A tryptophan followed directly by a glutamate marks one end of a largely helical site on the target, the bacterial ATP-dependent DNA helicase RuvB. The binder is an 88-residue minibinder.

Target sequence: MITVSIKDEYAEILSNFGNLESAIDLALKRYTIEQITTKIAGLKQKNLNYQNKYKTDYFTFCQKIQQDETFINYIETKVEKLWEIDLSDWEFSYQGIIDWTVKLQTILLV

Starting binder: SRLRRRVRDLLAAARQRGDDPALNLPAHLAETRRRFEALVRQARAEGEVLTPETLRELTRIFEAGMITAIRSHNFANPRNPDDVRRLQ

The predicted pose of the binder on its target:
Amino acid sequence: MITVSIKDEYAEILSNFGNLESAIDLALKRYTIEQITTKIAGLKQKNLNYQNKYKTDYFTFCQKIQQDETFINYIETKVEKLWEIDLSDWEFSYQGIIDWTVKLQTILLV
Amino acid sequence: SRLRRRVRDLLAAARQRGDDPALNLPAHLAETRRRFEALVRQARAEGEVLTPETLRELTRIFEAGMITAIRSHNFANPRNPDDVRRLQ
């Protein structure tokens, strides 16, 4: 458990909207949901950008680069020479969507 | 190429280990860099001609993979709000 202090100005104003502890809990939950939702949206856009660039979904791309040298040669010559740099960012984005969605689901049940 | 594949494998292993909350991240990153340098030396010893351009490209791939490993570790072990923000 972590304890933090809040500024008296916030405490005074928030107390007008009900029990102070309840107001703070609602504000934290709402802010947390907003931050997570915004993060997921950005990661989804990045995932979509890579899907459009490489004309495949993430799992199919990963399968092809492990198994198909002709595909790798095509990507390296026609799409992106340093595709591994994109893949690093794509992997993080794809996994990030999953991980942040789990955190969102957890917060929604609190 | 074989070296390029070995660099990819090195980075995948480094990312998997980065999820460990007990990991000494600076030491892990230093060890991973030493292994990258060893792969380059091994490729040269095996007769590969590595142009400055090819080495720069491999280094960029390596550095991007290392940044991703750091981001994944910090996401899995968020004890510092700045670490969480760096995952953006």

All structures and binding outcomes are computational estimates, and none has been measured. Each variant is made from, and compared with, the best design so far, called the incumbent. Replacements are always in the binder and carry forward only where stated.

I61W is far inferior to the starting design by the score. Ile61, on binder helix 3, rests against target Glu84, whereas the tryptophan variant cannot be placed reliably on the target. The indole ring probably needs more room than this position offers.

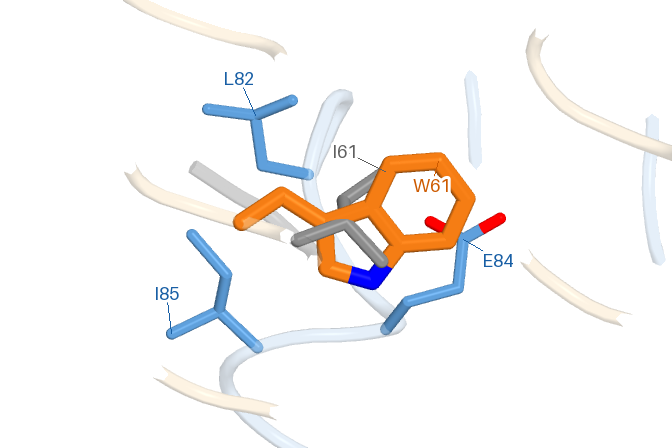
I61W beside target Leu82, Glu84 and Ile85, with the old side chain gray, the new one orange and target residues blue. Dashes in these pictures mark polar contacts in a single prediction; the text counts only contacts that most of the models share.

R4V+L87V is expected to reduce affinity sharply. Arg4, on binder helix 1, forms salt bridges with target Glu76 and Glu84 and a hydrogen bond to the backbone of target Lys81, while the binder's loop residue Leu87 only grazes target Lys39. The variant has no dependable binding geometry. Loss of the arginine network is the likelier cause, although neither replacement is tested alone.

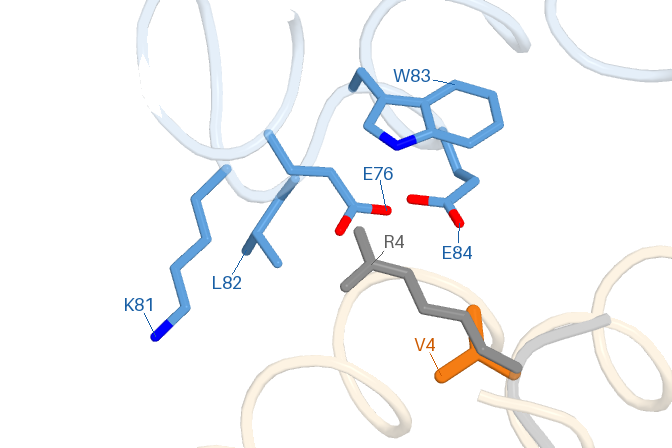
R4V overlaid on the earlier pose, near target Glu76, Lys81 and Glu84.

R8V is also far inferior by the score. Arg8, one helical turn from Arg4, lies against target Trp83 and Glu84 and pairs with the glutamate's charge. No convincing complex emerges with valine, presumably because it has neither the reach nor the charge.

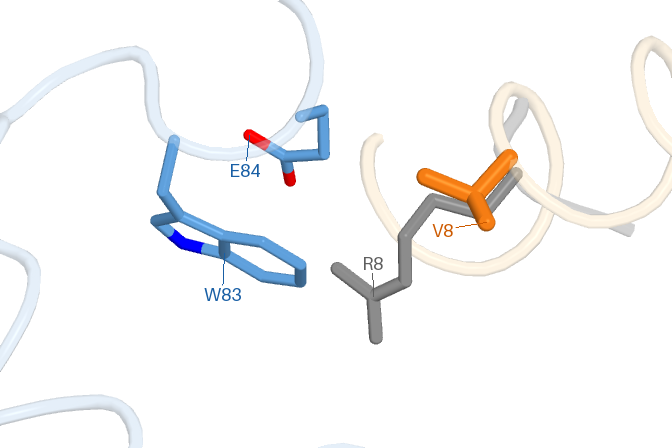
R8V overlaid on the earlier pose, with target Trp83 and Glu84.

E57T+R60V is expected to reduce affinity. On binder helix 3, Glu57 forms a salt bridge with target Lys81 and touches target Leu82, while Arg60 covers target Leu82 and Ile85. Both shorter side chains scarcely reach these partners. Binder Ile61 gains contact with target Leu82, but this apparently does not compensate.

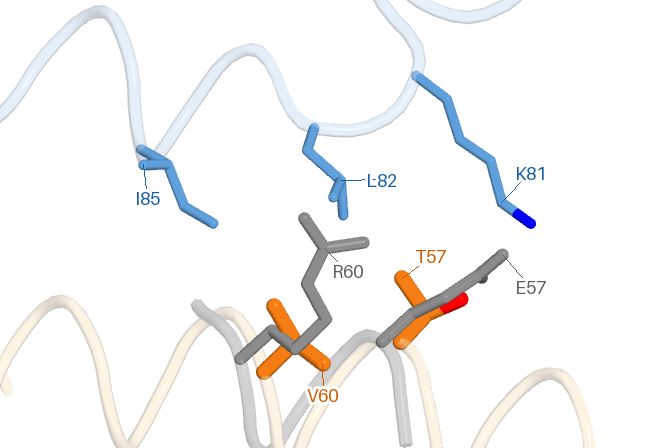
E57T+R60V with target Lys81, Leu82 and Ile85.

D19R+E57D is superior by the score and becomes the incumbent. Asp19, on binder helix 1, has no consistent partner, whereas arginine there forms a salt bridge with target Asp99. Binder Asp57 keeps the bridge to target Lys81 and the contact with target Leu82. The added charge pair plausibly explains the gain, though the two contributions cannot be separated.

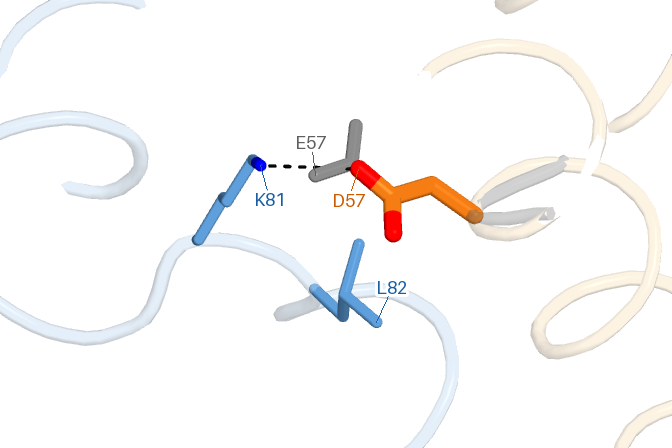
E57D with target Lys81 and Leu82.

G65A is expected to enhance affinity and is carried forward. At this helix 3 position, glycine and alanine alike only brush target Ser88. However, binder Arg15 now lies against that serine, and binder Thr68 hydrogen-bonds to its backbone. Alanine favors helices more than glycine does, so it may help by steadying its neighbors.

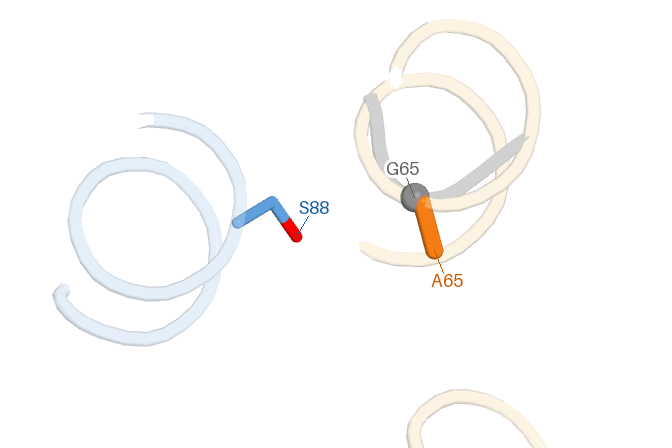
G65A with target Ser88.

A64E+R71Q, both on helix 3, is far inferior by the score. Gln71 retains the arginine's contact with target Phe92 but loses its salt bridge to target Asp89, along with its proximity to the like charge of target Lys46. Glu64 touches target Ile85, as alanine does, but brings a charge against a hydrophobic side chain. Either replacement could be costly, and the newly gained contacts with target Ser88 also disappear.

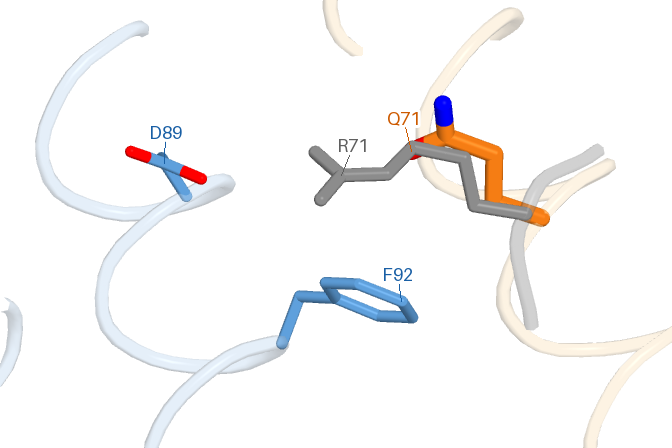
R71Q with target Asp89 and Phe92.

For I61Y+S72I, a large reduction in affinity is expected. In the incumbent, Ile61 meets target Glu84 and Ser72, further along helix 3, just reaches target Phe92. The variant cannot be positioned with confidence. Its resemblance to I61W suggests crowding at position 61, although Ile72 may contribute.

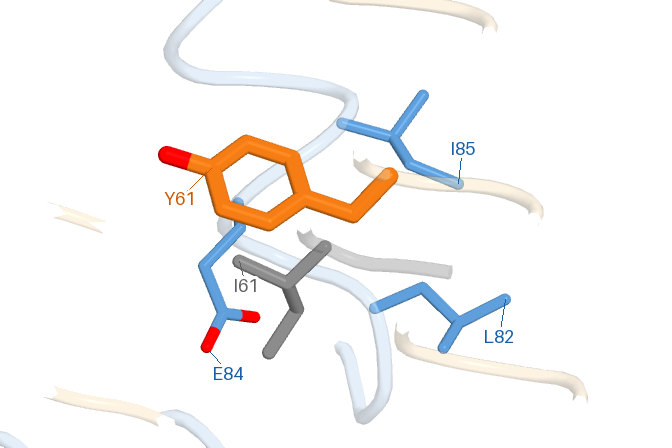
I61Y with target Leu82, Glu84 and Ile85.

By the score, T68N is inferior. Asparagine preserves both the packing and the backbone hydrogen bond that this helix 3 threonine makes with target Ser88, so its own contacts do not explain the result. The cost may be indirect, since binder Arg15 and Arg19 lose their packing against target Ser88 and Gln95, respectively.

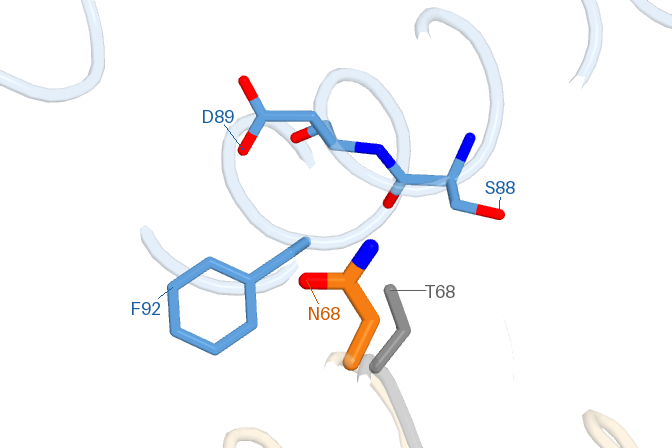
T68N with target Ser88, Asp89 and Phe92.

R5F+R71M is expected to reduce affinity. Arg5, on binder helix 1, only skims target Glu69, and phenylalanine finds no lasting partner. Met71 stays against target Phe92 but cannot form the bridge to target Asp89. Both variants lacking Arg71 thus lose ground, which suggests that its charge matters, although each carries a second replacement.

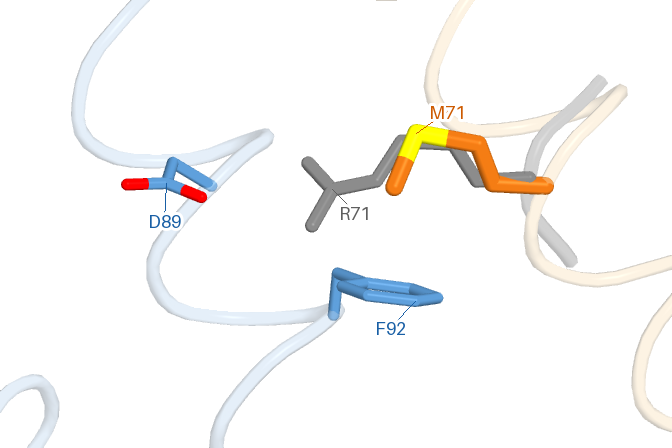
R71M with target Asp89 and Phe92.

R4E+R15E is far inferior by the score. In the incumbent's helix 1, Arg4 pairs with target Glu76 and Glu84, and Arg15 with target Glu91. With both charges reversed, no reliable bound arrangement is found, consistent with repulsion from this acidic surface.

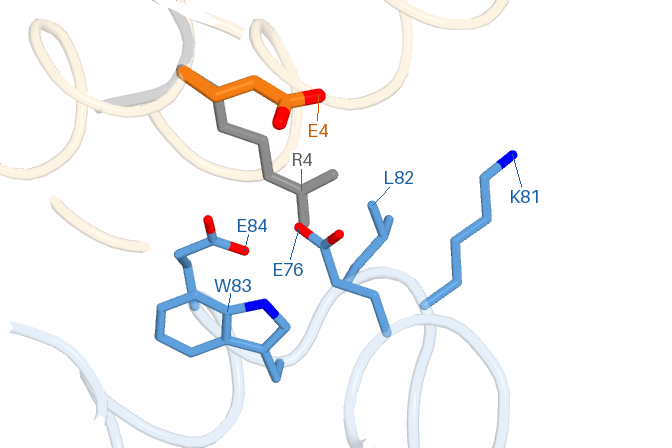
R4E overlaid on the earlier pose, near target Glu76, Lys81 and Glu84.

R85F leaves predicted affinity about the same and is not retained. Arg85 sits in a binder loop and makes only glancing contact with target Ile2. Phenylalanine has no consistent contact, so little seems to be lost or gained.

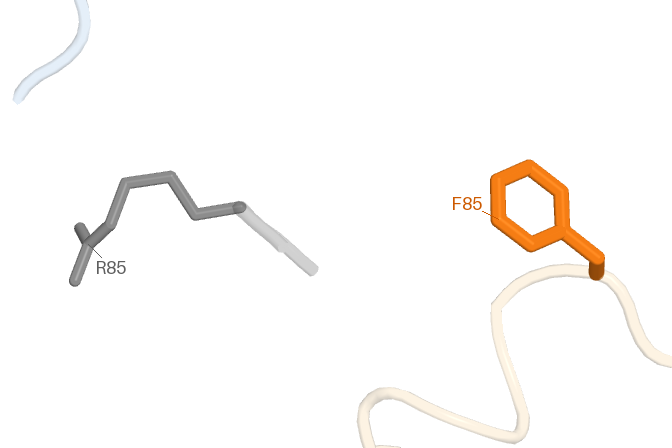
R85F with the old binder overlaid on the new pose and no target residue near enough to draw.

R8N+A65Y is inferior by the score. Binder Asn8 still touches target Glu84, but a hydrogen bond replaces the salt bridge and the contact with target Trp83 is gone. Tyr65, despite its size, engages target Ser88 as lightly as alanine does. Keeping a polar link to the glutamate may explain why this variant suffers less than R8V, though the tyrosine's share is unknown.

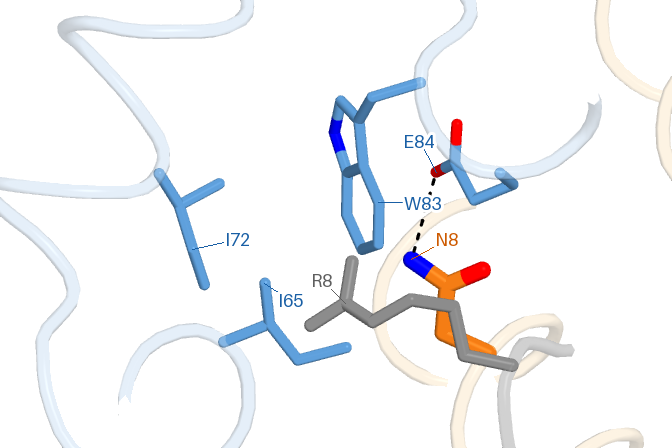
R8N with target Ile65, Ile72, Trp83 and Glu84.

E53D is roughly level by the score, and the incumbent stands. Glu53, on binder helix 3, forms a salt bridge with target Lys81 that the shorter aspartate does not sustain. This bridge appears dispensable, perhaps because binder Asp57 pairs with the same lysine.

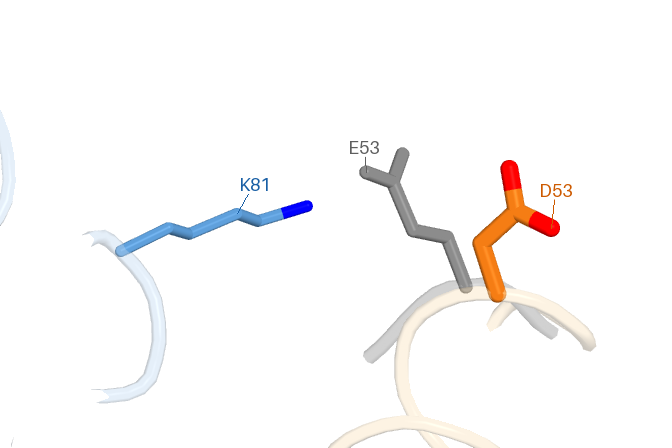
E53D with target Lys81.

Q88N is expected to leave affinity essentially unchanged and is not adopted. At the end of the binder's terminal loop, neither amide makes regular contact with the target.

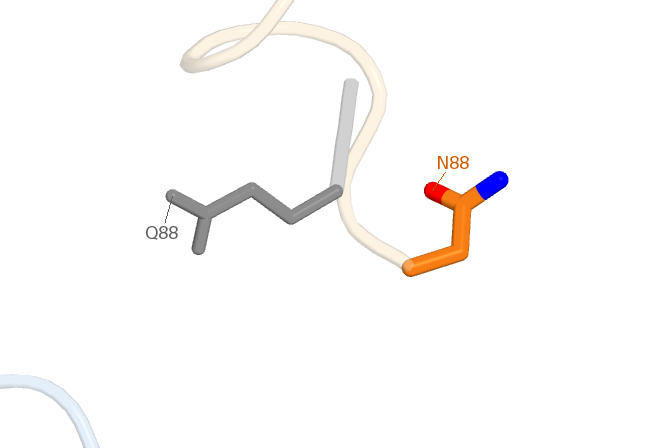
Q88N with the old binder overlaid on the new pose and no target residue close enough to show.

S72F is expected to enhance affinity and joins the incumbent. Where serine hardly reaches target Phe92, phenylalanine extends from helix 3 to lie against target Glu91, Phe92 and Gln95. The model also gains a hydrogen bond from binder Gln16 to target Glu91 and again shows the bridge from binder Arg19 to target Asp99. The ring probably fills space that serine leaves open.

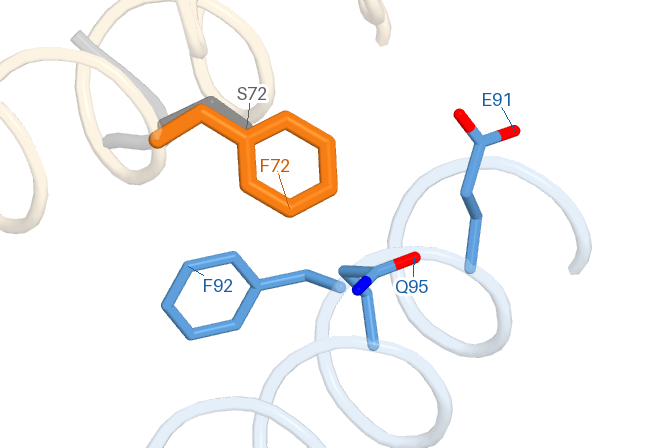
S72F with target Glu91, Phe92 and Gln95.

I61R is far inferior by the score. Besides keeping isoleucine's packing against target Glu84, Arg61 forms salt bridges with target Glu76 and Glu84 and a hydrogen bond to the backbone of target Lys81. Binder Arg4, however, loses exactly those polar interactions. The new arginine appears to displace an existing partner, and like tryptophan and tyrosine it may be too large for this position.

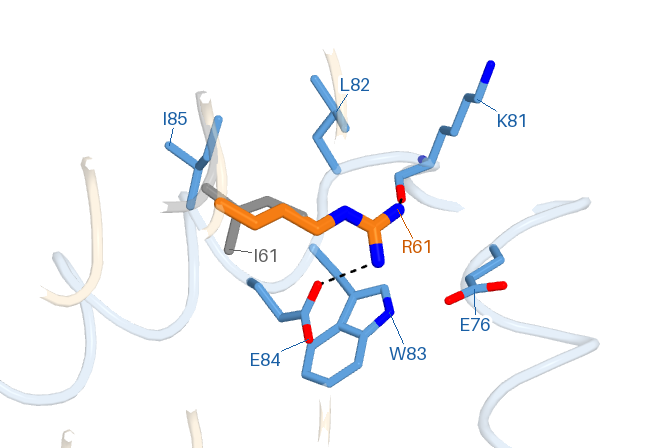
I61R with target Glu76, Lys81, Leu82, Trp83, Glu84 and Ile85.

The best design overall carries D19R+E57D+G65A+S72F. It is far superior to the start by the score, and its interface is predicted with confidence.

Final binder: SRLRRRVRDLLAAARQRGRDPALNLPAHLAETRRRFEALVRQARAEGEVLTPETLRDLTRIFEAAMITAIRFHNFANPRNPDDVRRLQ

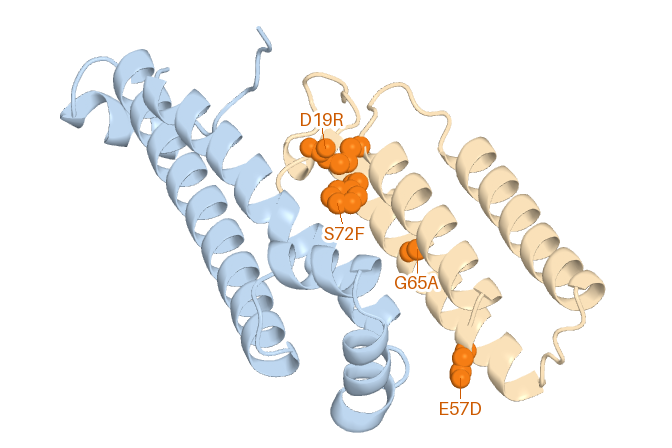
The final complex, with the target pale blue, the binder pale orange and the side chains that differ from the start as orange spheres.

The predictions favor a binder whose helix 1 presents long, positive side chains to the target's acids. Arg4 and Arg8 converge on target Glu84, with Arg4 also reaching target Glu76 and Arg8 covering target Trp83. Arg15 and Arg19 extend the row to target Glu91 and Asp99.

On binder helix 3, the favored pattern is a compact isoleucine at 61, alanine at 65, threonine at 68 and phenylalanine at 72. Paired replacements give less direct support for an acid at 57, alanine at 64 and arginines at 60 and 71. Binder Phe75 lies against target Asp99, Trp100 and Lys103 but is never varied, while binder positions 53, 85 and 88 tolerate the replacements tried.

The predictions disfavor larger side chains at binder position 61, shortening the interface arginines or reversing their charge, and adding a salt bridge that merely takes over another residue's partners.